Researcher: Which surface of the target does this binder cover?

Modeller: It covers a largely hydrophobic patch of strands, loops and helical segments on the MJ1316 RNA cyclic group end recognition domain-containing protein, from unclassified Methanosarcinales. Every structure and outcome here is computed, and none comes from a binding measurement.

Researcher: The target sequence, possibly one domain of that protein, is: MHECTIYYLHRGAPDDTRIIRGSEIVSLGNSFFTLENSSSIPYHRIRRIEYGGEVVYRKGQGQNESAQ

The starting design, an 81-residue minibinder, is: MEEEEEEEEEIERAIKRLRELIDKATDRQEKRALLAGMRILVEVAEEKEKKGSEEERKERRKRYEKYVKEGEEIIKKDEES

Co-folded model of the target and the binder:
């Protein structure tokens, strides 16, 4: 089973980025989505979305030429 | 003509890619996760364009919502089977 992996900005996490699976999302609001642990994450914090290992979306500063 | 235009193109490309992946996914949970990703990106785009042209924002939102509705329809039909 493939899952969506969502990366969002979170101060204090490694690289200021927290990683969640799409299955952890319980609701999608207008300005934020809510996780199983009741955290609300504003959409503007989203940095990357992956599915099955494929990077589907990367926030528009991905000119770092990072290697695979 | 700035990096914002490239980011906007990245968002639309991502939404279209997620839409395509829904066609290929066979697991209902995978399809729901893909749809959630699409909805997230629609809202990301909406927040980035709060101060842009209102007409352009509406057109873009309509375009993105069309992809989302297509995905919702697929999932709804699959869940009814």
């Amino acid at each position: 089973m493939h899952e969506c992996t969502i990366y969002y900005l979170h101060r204090g996490a490694p690289d200021d980025t927290r990683i969640i699976r799409g299955s952890e999302i319980v609701s999608l609001g207008n300005s934020f989505f809510t996780l199983e642990n009741s955290s609300s994450i504003p959409y503007h914090r989203i940095r990357r979305i992956e599915y099955g290992g494929e990077v589907v979306y990367r926030k528009g500063q991905g000119q770092n030429e990072s290697a695979q | 003509m700035e990096e914002e235009e490239e980011e906007e193109e990245e968002i639309e490309r991502a939404i279209k890619r997620l839409r395509e992946l829904i066609d290929k996914a066979t697991d209902r949970q995978e399809k729901r996760a893909l749809l959630a990703g699409m909805r997230i990106l629609v809202e990301v785009a909406e927040e980035k364009e709060k101060k842009g042209s209102e007409e352009e924002r509406k057109e873009r939102r309509k375009r993105y919502e069309k992809y989302v509705k297509e995905g919702e329809e697929i999932i709804k039909k699959d869940e009814e089977s």

How do they meet?

Modeller: The binder's first helix lies against target E54, V56 and Y57, while its second reaches target L28, Y43, I46, I49 and Y51. Each variant is built on, and compared with, the best design so far, called the template.

Researcher: What's A14V/A36M likely to do to binding?

Modeller: Likely diminish it. Binder A14, in the first helix, rests against target V56 and Y57, while A36, in the second, has no steady partner. The variant cannot be placed reliably on the target, so contacts cannot tell us which mutation is responsible.

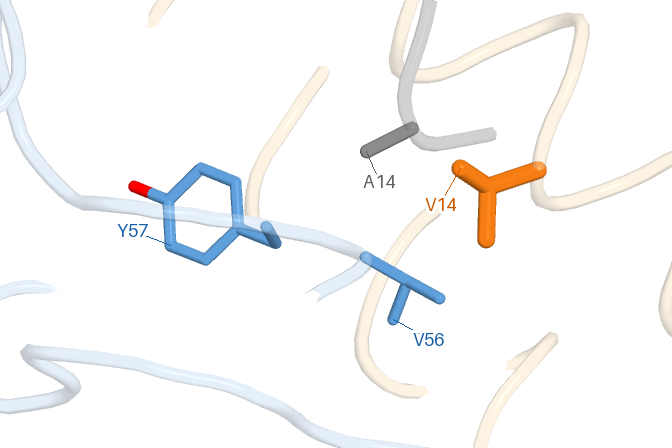
A14V is shown beside target V56 and Y57, with the old side chain gray, the new one orange and target residues blue. Throughout, dashed lines are the polar contacts of just the one model drawn; the text goes by what most predictions agree on, which may be fewer bonds.

Researcher: Could L21R weaken the interaction with the target?

Modeller: Yes, it likely weakens it greatly. Binder L21, in the first helix, only grazes target Y51 and E54. With arginine there is no dependable bound arrangement, which may mean that a long, charged side chain fits poorly here.

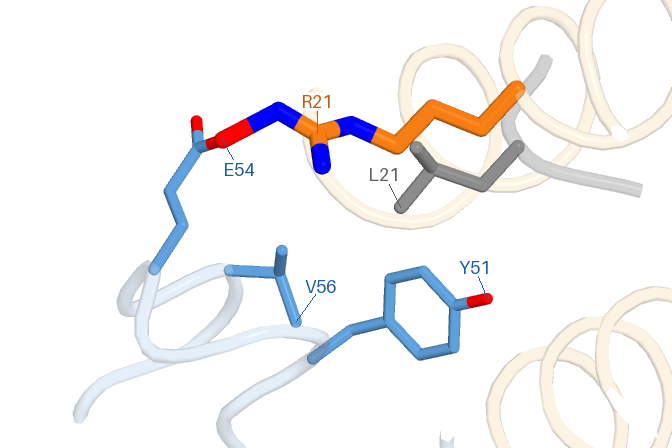
L21R is shown with target Y51, E54 and V56.

Researcher: How is the thermodynamic favourability of binding affected by A33S?

Modeller: It is predicted to go up, and this variant becomes the template. Alanine, in the second helix, just brushes target C4. Serine hydrogen-bonds to that residue's backbone and sits against target E3, so its small hydroxyl plausibly adds an anchor. Elsewhere, binder I40 gains target I6, while binder V44 loses its packing against target I46.

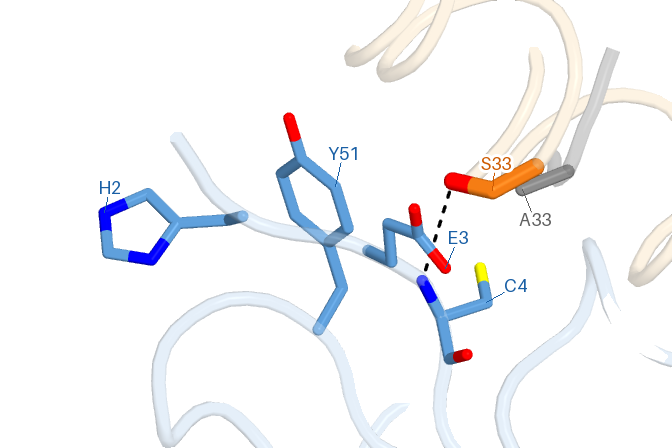
A33S is shown with target H2, E3, C4 and Y51.

Researcher: What's E30T likely to do to binding?

Modeller: Likely nothing, so the template stays. Binder E30 lies against target M1 and H2 and hydrogen-bonds to the H2 backbone. Threonine keeps that bond and leans on target Y51 instead, apparently an even trade.

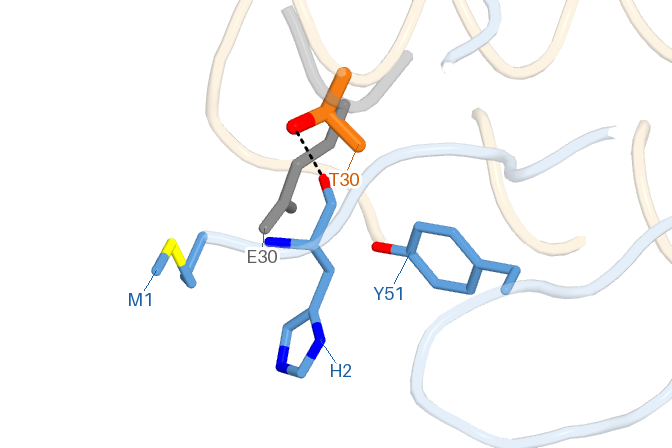
E30T is shown with target M1, H2 and Y51.

Researcher: Could E30A/I40L weaken the interaction?

Modeller: Unlikely; it should strengthen it, and both mutations are carried forward. Binder A30 gives up the backbone bond to target H2. In the second helix, L40 keeps target I6, I25, Y43 and I46 and exchanges L28 for F33. Leucine's shape may suit this hydrophobic pocket better, though the two mutations' effects cannot be separated.

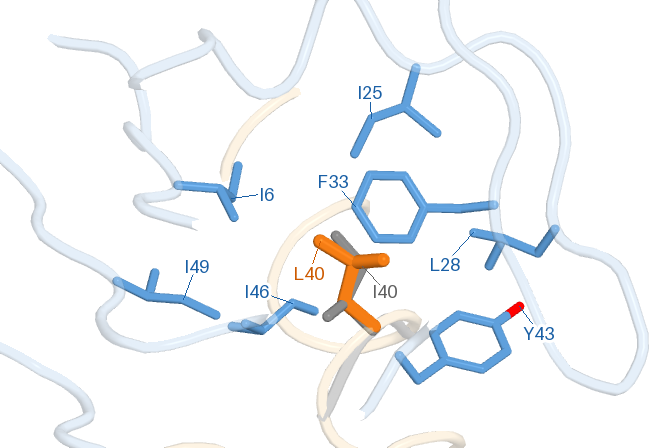
I40L is shown with target I6, I25, L28, F33, Y43, I46 and I49.

Researcher: How does L21R/T26E affect the favourability of binding?

Modeller: It is predicted to go down. Binder R21 keeps leucine's contact with target Y51 and adds a salt bridge to target E54, while binder loop position 26 has no steady partner either way. The bridge may not repay the cost of partly burying a charge.

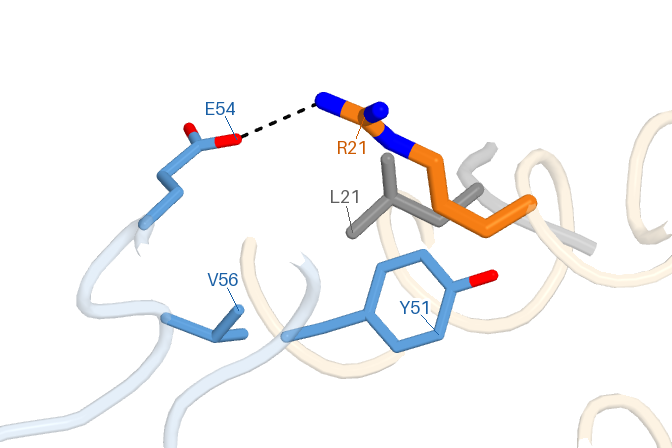
L21R is shown beside target Y51, E54 and V56.

Researcher: What's L41E likely to do to binding?

Modeller: Likely diminish it severely. Binder L41, in the second helix, nestles against target I49 and Y57, and the variant has no reliable placement. A carboxylate there would probably shed water without finding a compensating partner.

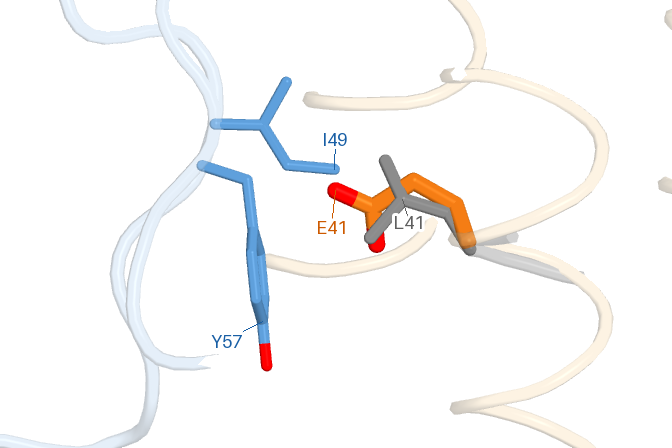
L41E is shown with target I49 and Y57, the variant laid onto the earlier design's pose.

Researcher: Could A30Q/S33K weaken the interaction?

Modeller: Yes, it likely weakens it greatly. Binder Q30 hydrogen-bonds to target Y51 and the H2 backbone, but K33 loses serine's bond to target C4 and lies against M1 and E3. The first helix also loses contacts with target V56 and Y57, suggesting that the longer side chains displace the binder.

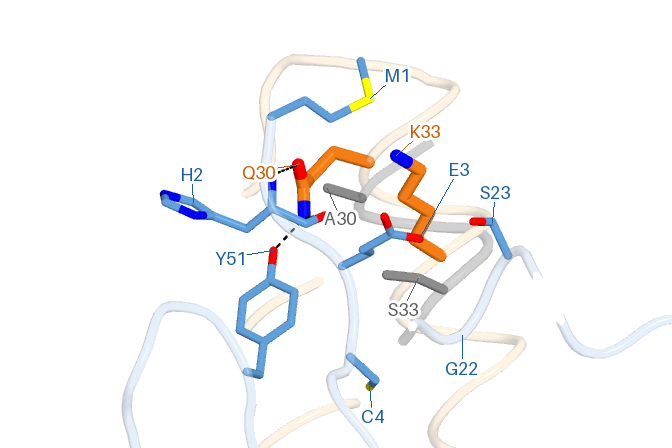
A30Q/S33K is shown with target M1, H2, E3, C4, G22, S23 and Y51.

Researcher: How is the favourability of binding affected by L21V/L34N?

Modeller: It is predicted to fall sharply. Both positions still touch target Y51, and N34, in the second helix, replaces leucine's packing against target C4 with a bond to its backbone. However, binder A14 loses target Y57, and binder R17 and L18 lose target V56. The two leucines may help seat the helices.

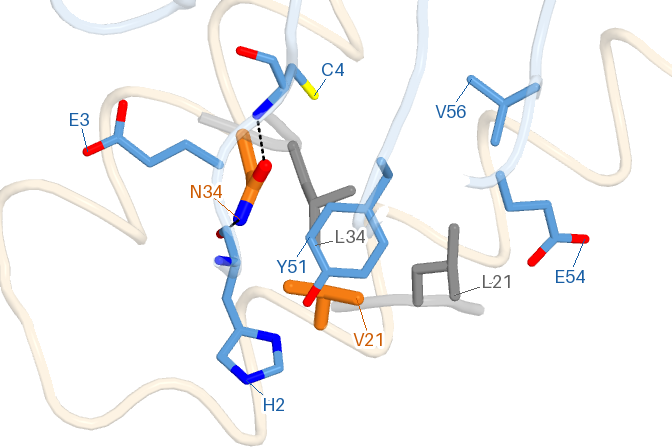
L21V/L34N is shown with target H2, E3, C4, Y51, E54 and V56.

Researcher: What's L21R alone likely to do on this template?

Modeller: Likely diminish binding. Arginine again keeps target Y51 and pairs with E54, but the second helix loses packing against target C4 and G22 and a bond to the H44 backbone. A salt bridge does not guarantee a net gain.

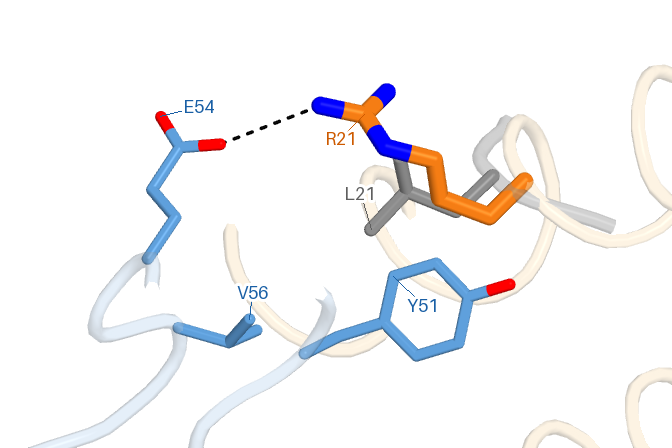
L21R is shown near target Y51, E54 and V56.

Researcher: Could L40I/V44P weaken the interaction?

Modeller: Yes, it likely weakens it a great deal. Binder I40 loses leucine's contacts with target I6 and F33. P44 presses on target Y43, which valine only skims, but proline lacks the amide hydrogen that a helix needs. Poorer pocket filling and a disturbed second helix could both contribute.

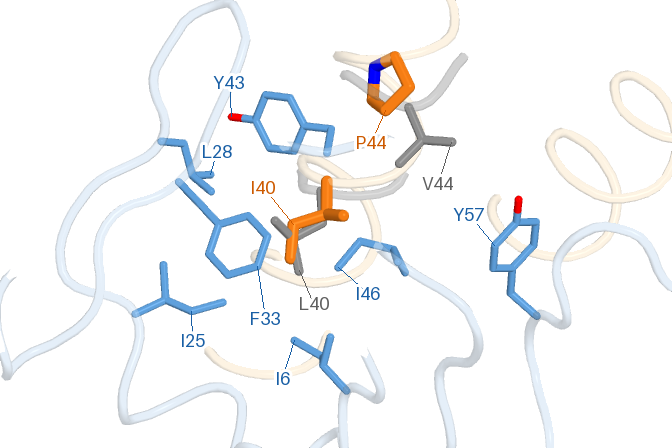
L40I/V44P is shown with target I6, I25, L28, F33, Y43, I46 and Y57.

Researcher: How does E3P/A36L affect the thermodynamic favourability of binding?

Modeller: It is predicted to go up, and both mutations join the template. Binder A36 reaches only target G22, whereas leucine also covers the hydrophobic I25 and L28. Binder position 3, near the start of the first helix, has no steady target contact before or after. The added packing is a plausible explanation, although no variant isolates it.

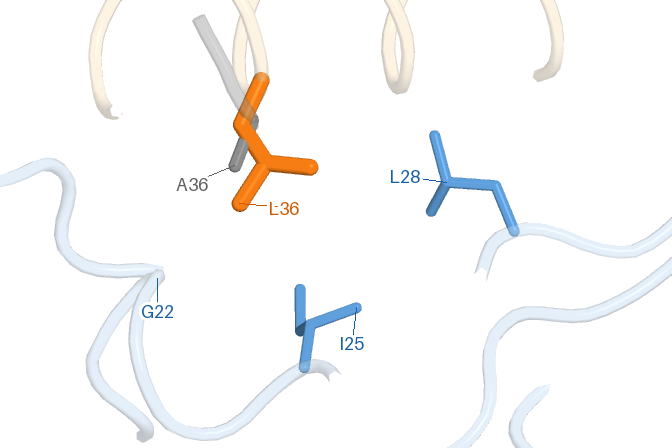
A36L is shown with target G22, I25 and L28.

Researcher: What's E6R/T26E likely to do to binding?

Modeller: Likely nothing, and neither is kept. Binder E6, in the first helix, touches and hydrogen-bonds to target Q63, while arginine merely brushes target Q61. Binder position 26 still has no partner. The lost bond, near the target's chain end, seems dispensable.

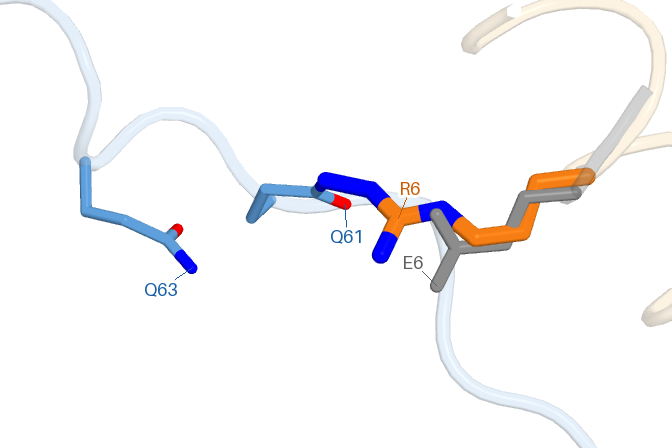
E6R is shown with target Q61 and Q63.

Researcher: Could A14L/L21Q weaken the interaction?

Modeller: Yes, it likely weakens it severely. Binder L14 keeps target V56 but loses Y57, and Q21 retains only a light touch on target Y51. Binder E7 also loses its hydrogen bonds to target Y57 and the G60 backbone. Extra bulk at position 14 may lever the first helix away, though glutamine could share the blame.

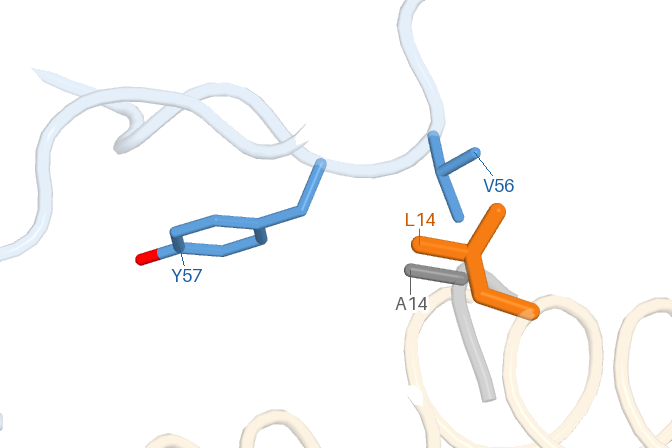
A14L is shown with target V56 and Y57.

Researcher: How is the favourability of binding affected by D23E?

Modeller: It is predicted to be essentially unaffected, so the template stays. This first-helix position keeps its charge and has no lasting target contact with either side chain.

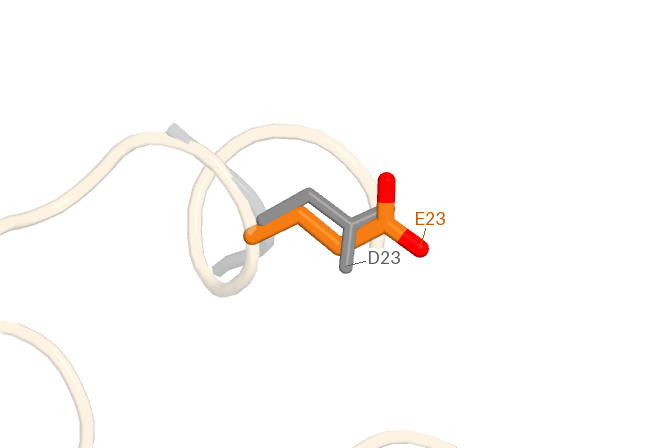
D23E is shown, with no target residue close enough to be drawn.

Researcher: What's D23E/G37I likely to do to binding?

Modeller: Likely diminish it, and since D23E alone is neutral, G37I is the probable cause. Glycine, in the second helix, scarcely meets target C4 and I49, while isoleucine contacts both and Y51. Yet binder A14 loses target Y57 and binder R17 loses target V56, as though the new side chain were a wedge.

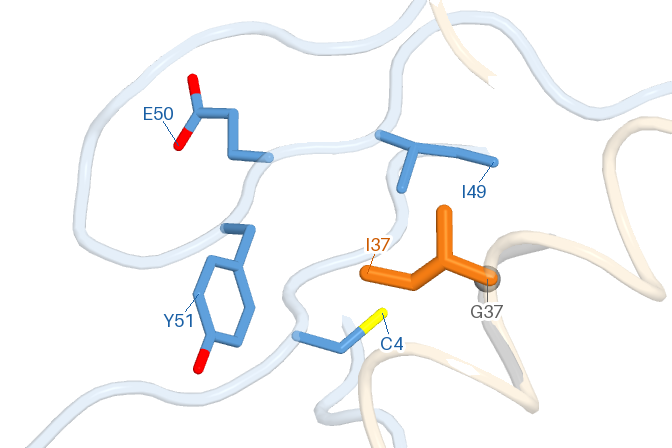
G37I is shown with target C4, I49, E50 and Y51.

Researcher: Could L21R/L34V weaken the interaction?

Modeller: Yes, it likely weakens it greatly. Binder R21 turns leucine's glancing contacts into packing against target Y51 and a salt bridge with E54, and binder V34 keeps target Y51. But A14, R17 and L18 in the first helix lose contacts along target V56 and Y57, which may outweigh those gains.

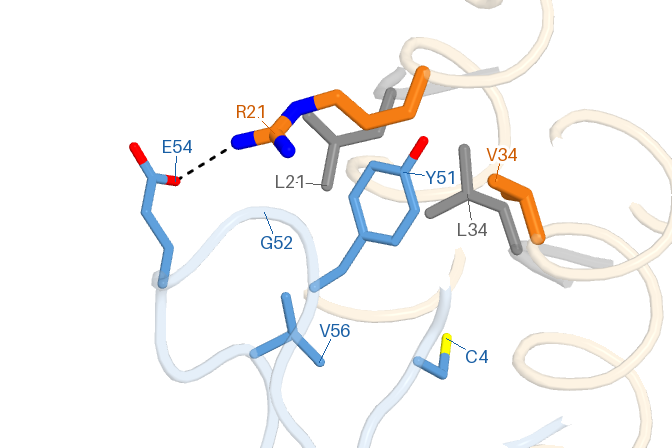
L21R/L34V is shown with target C4, Y51, G52, E54 and V56.

Researcher: How does T26E/S53A affect the favourability of binding?

Modeller: It is predicted to go down. Both positions lie in binder loops, with no steady target contact before or after, and binder E47 gains packing against target H44. The contacts do not explain this result.

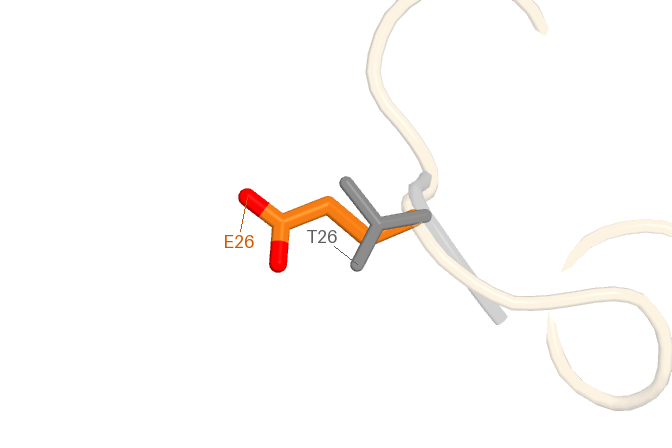
T26E is shown, with no target residue near enough to be drawn.

Researcher: What's T26E/G37I likely to do to binding?

Modeller: Likely diminish it. Binder E26 finds no partner, while I37 again presses into target C4, I49 and Y51, where glycine makes little or no contact. Binder A14 now loses both target V56 and Y57, consistent with bulk at position 37 lifting the neighbouring helix.

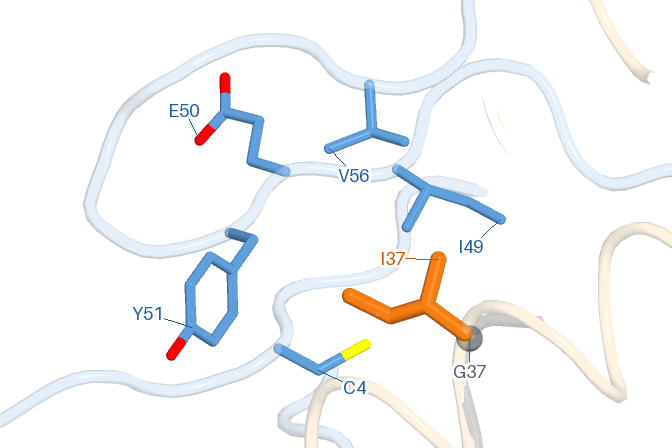
G37I is shown with target C4, I49, E50, Y51 and V56.

Researcher: Which design is best overall?

Modeller: The one carrying E3P/E30A/A33S/A36L/I40L. It is predicted to bind far better than the starting design, with a confidently modelled interface.

Its sequence is: MEPEEEEEEEIERAIKRLRELIDKATDRQAKRSLLLGMRLLVEVAEEKEKKGSEEERKERRKRYEKYVKEGEEIIKKDEES

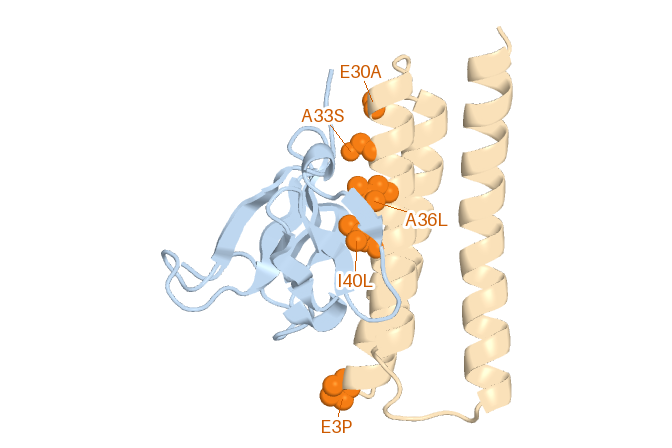
The whole final complex is shown with the target pale blue, the binder pale orange and the side chains that differ from the start as orange spheres.

Researcher: What does this target want from a binder?

Modeller: The predictions favour a hydrophobic face on the second helix. Binder L36 covers target G22, I25 and L28; binder L40 fills the pocket of target I6, I25, F33, Y43 and I46; binder L41 meets target I49 and Y57; and binder L34 rests on target Y51. At binder position 33, they favour a small polar serine that bonds to the target's C4 backbone.

They also favour a first helix lying close along target V56 and Y57, through binder I11, A14, R17 and L18. Polar contacts flank that strip, with binder E7 bonding to target Y57 and G60, and binder R17 pairing with target E54. Keeping binder positions 14 and 37 small appears to allow this close approach, although the evidence for 14 comes only from paired mutations.

The predictions argue against glutamate at binder position 41 and arginine at 21 and, less directly, against lysine at 33, proline at 44 and replacing leucine at 34. Variants that gain a local contact while loosening the first helix from target V56 and Y57 are consistently predicted to bind more weakly.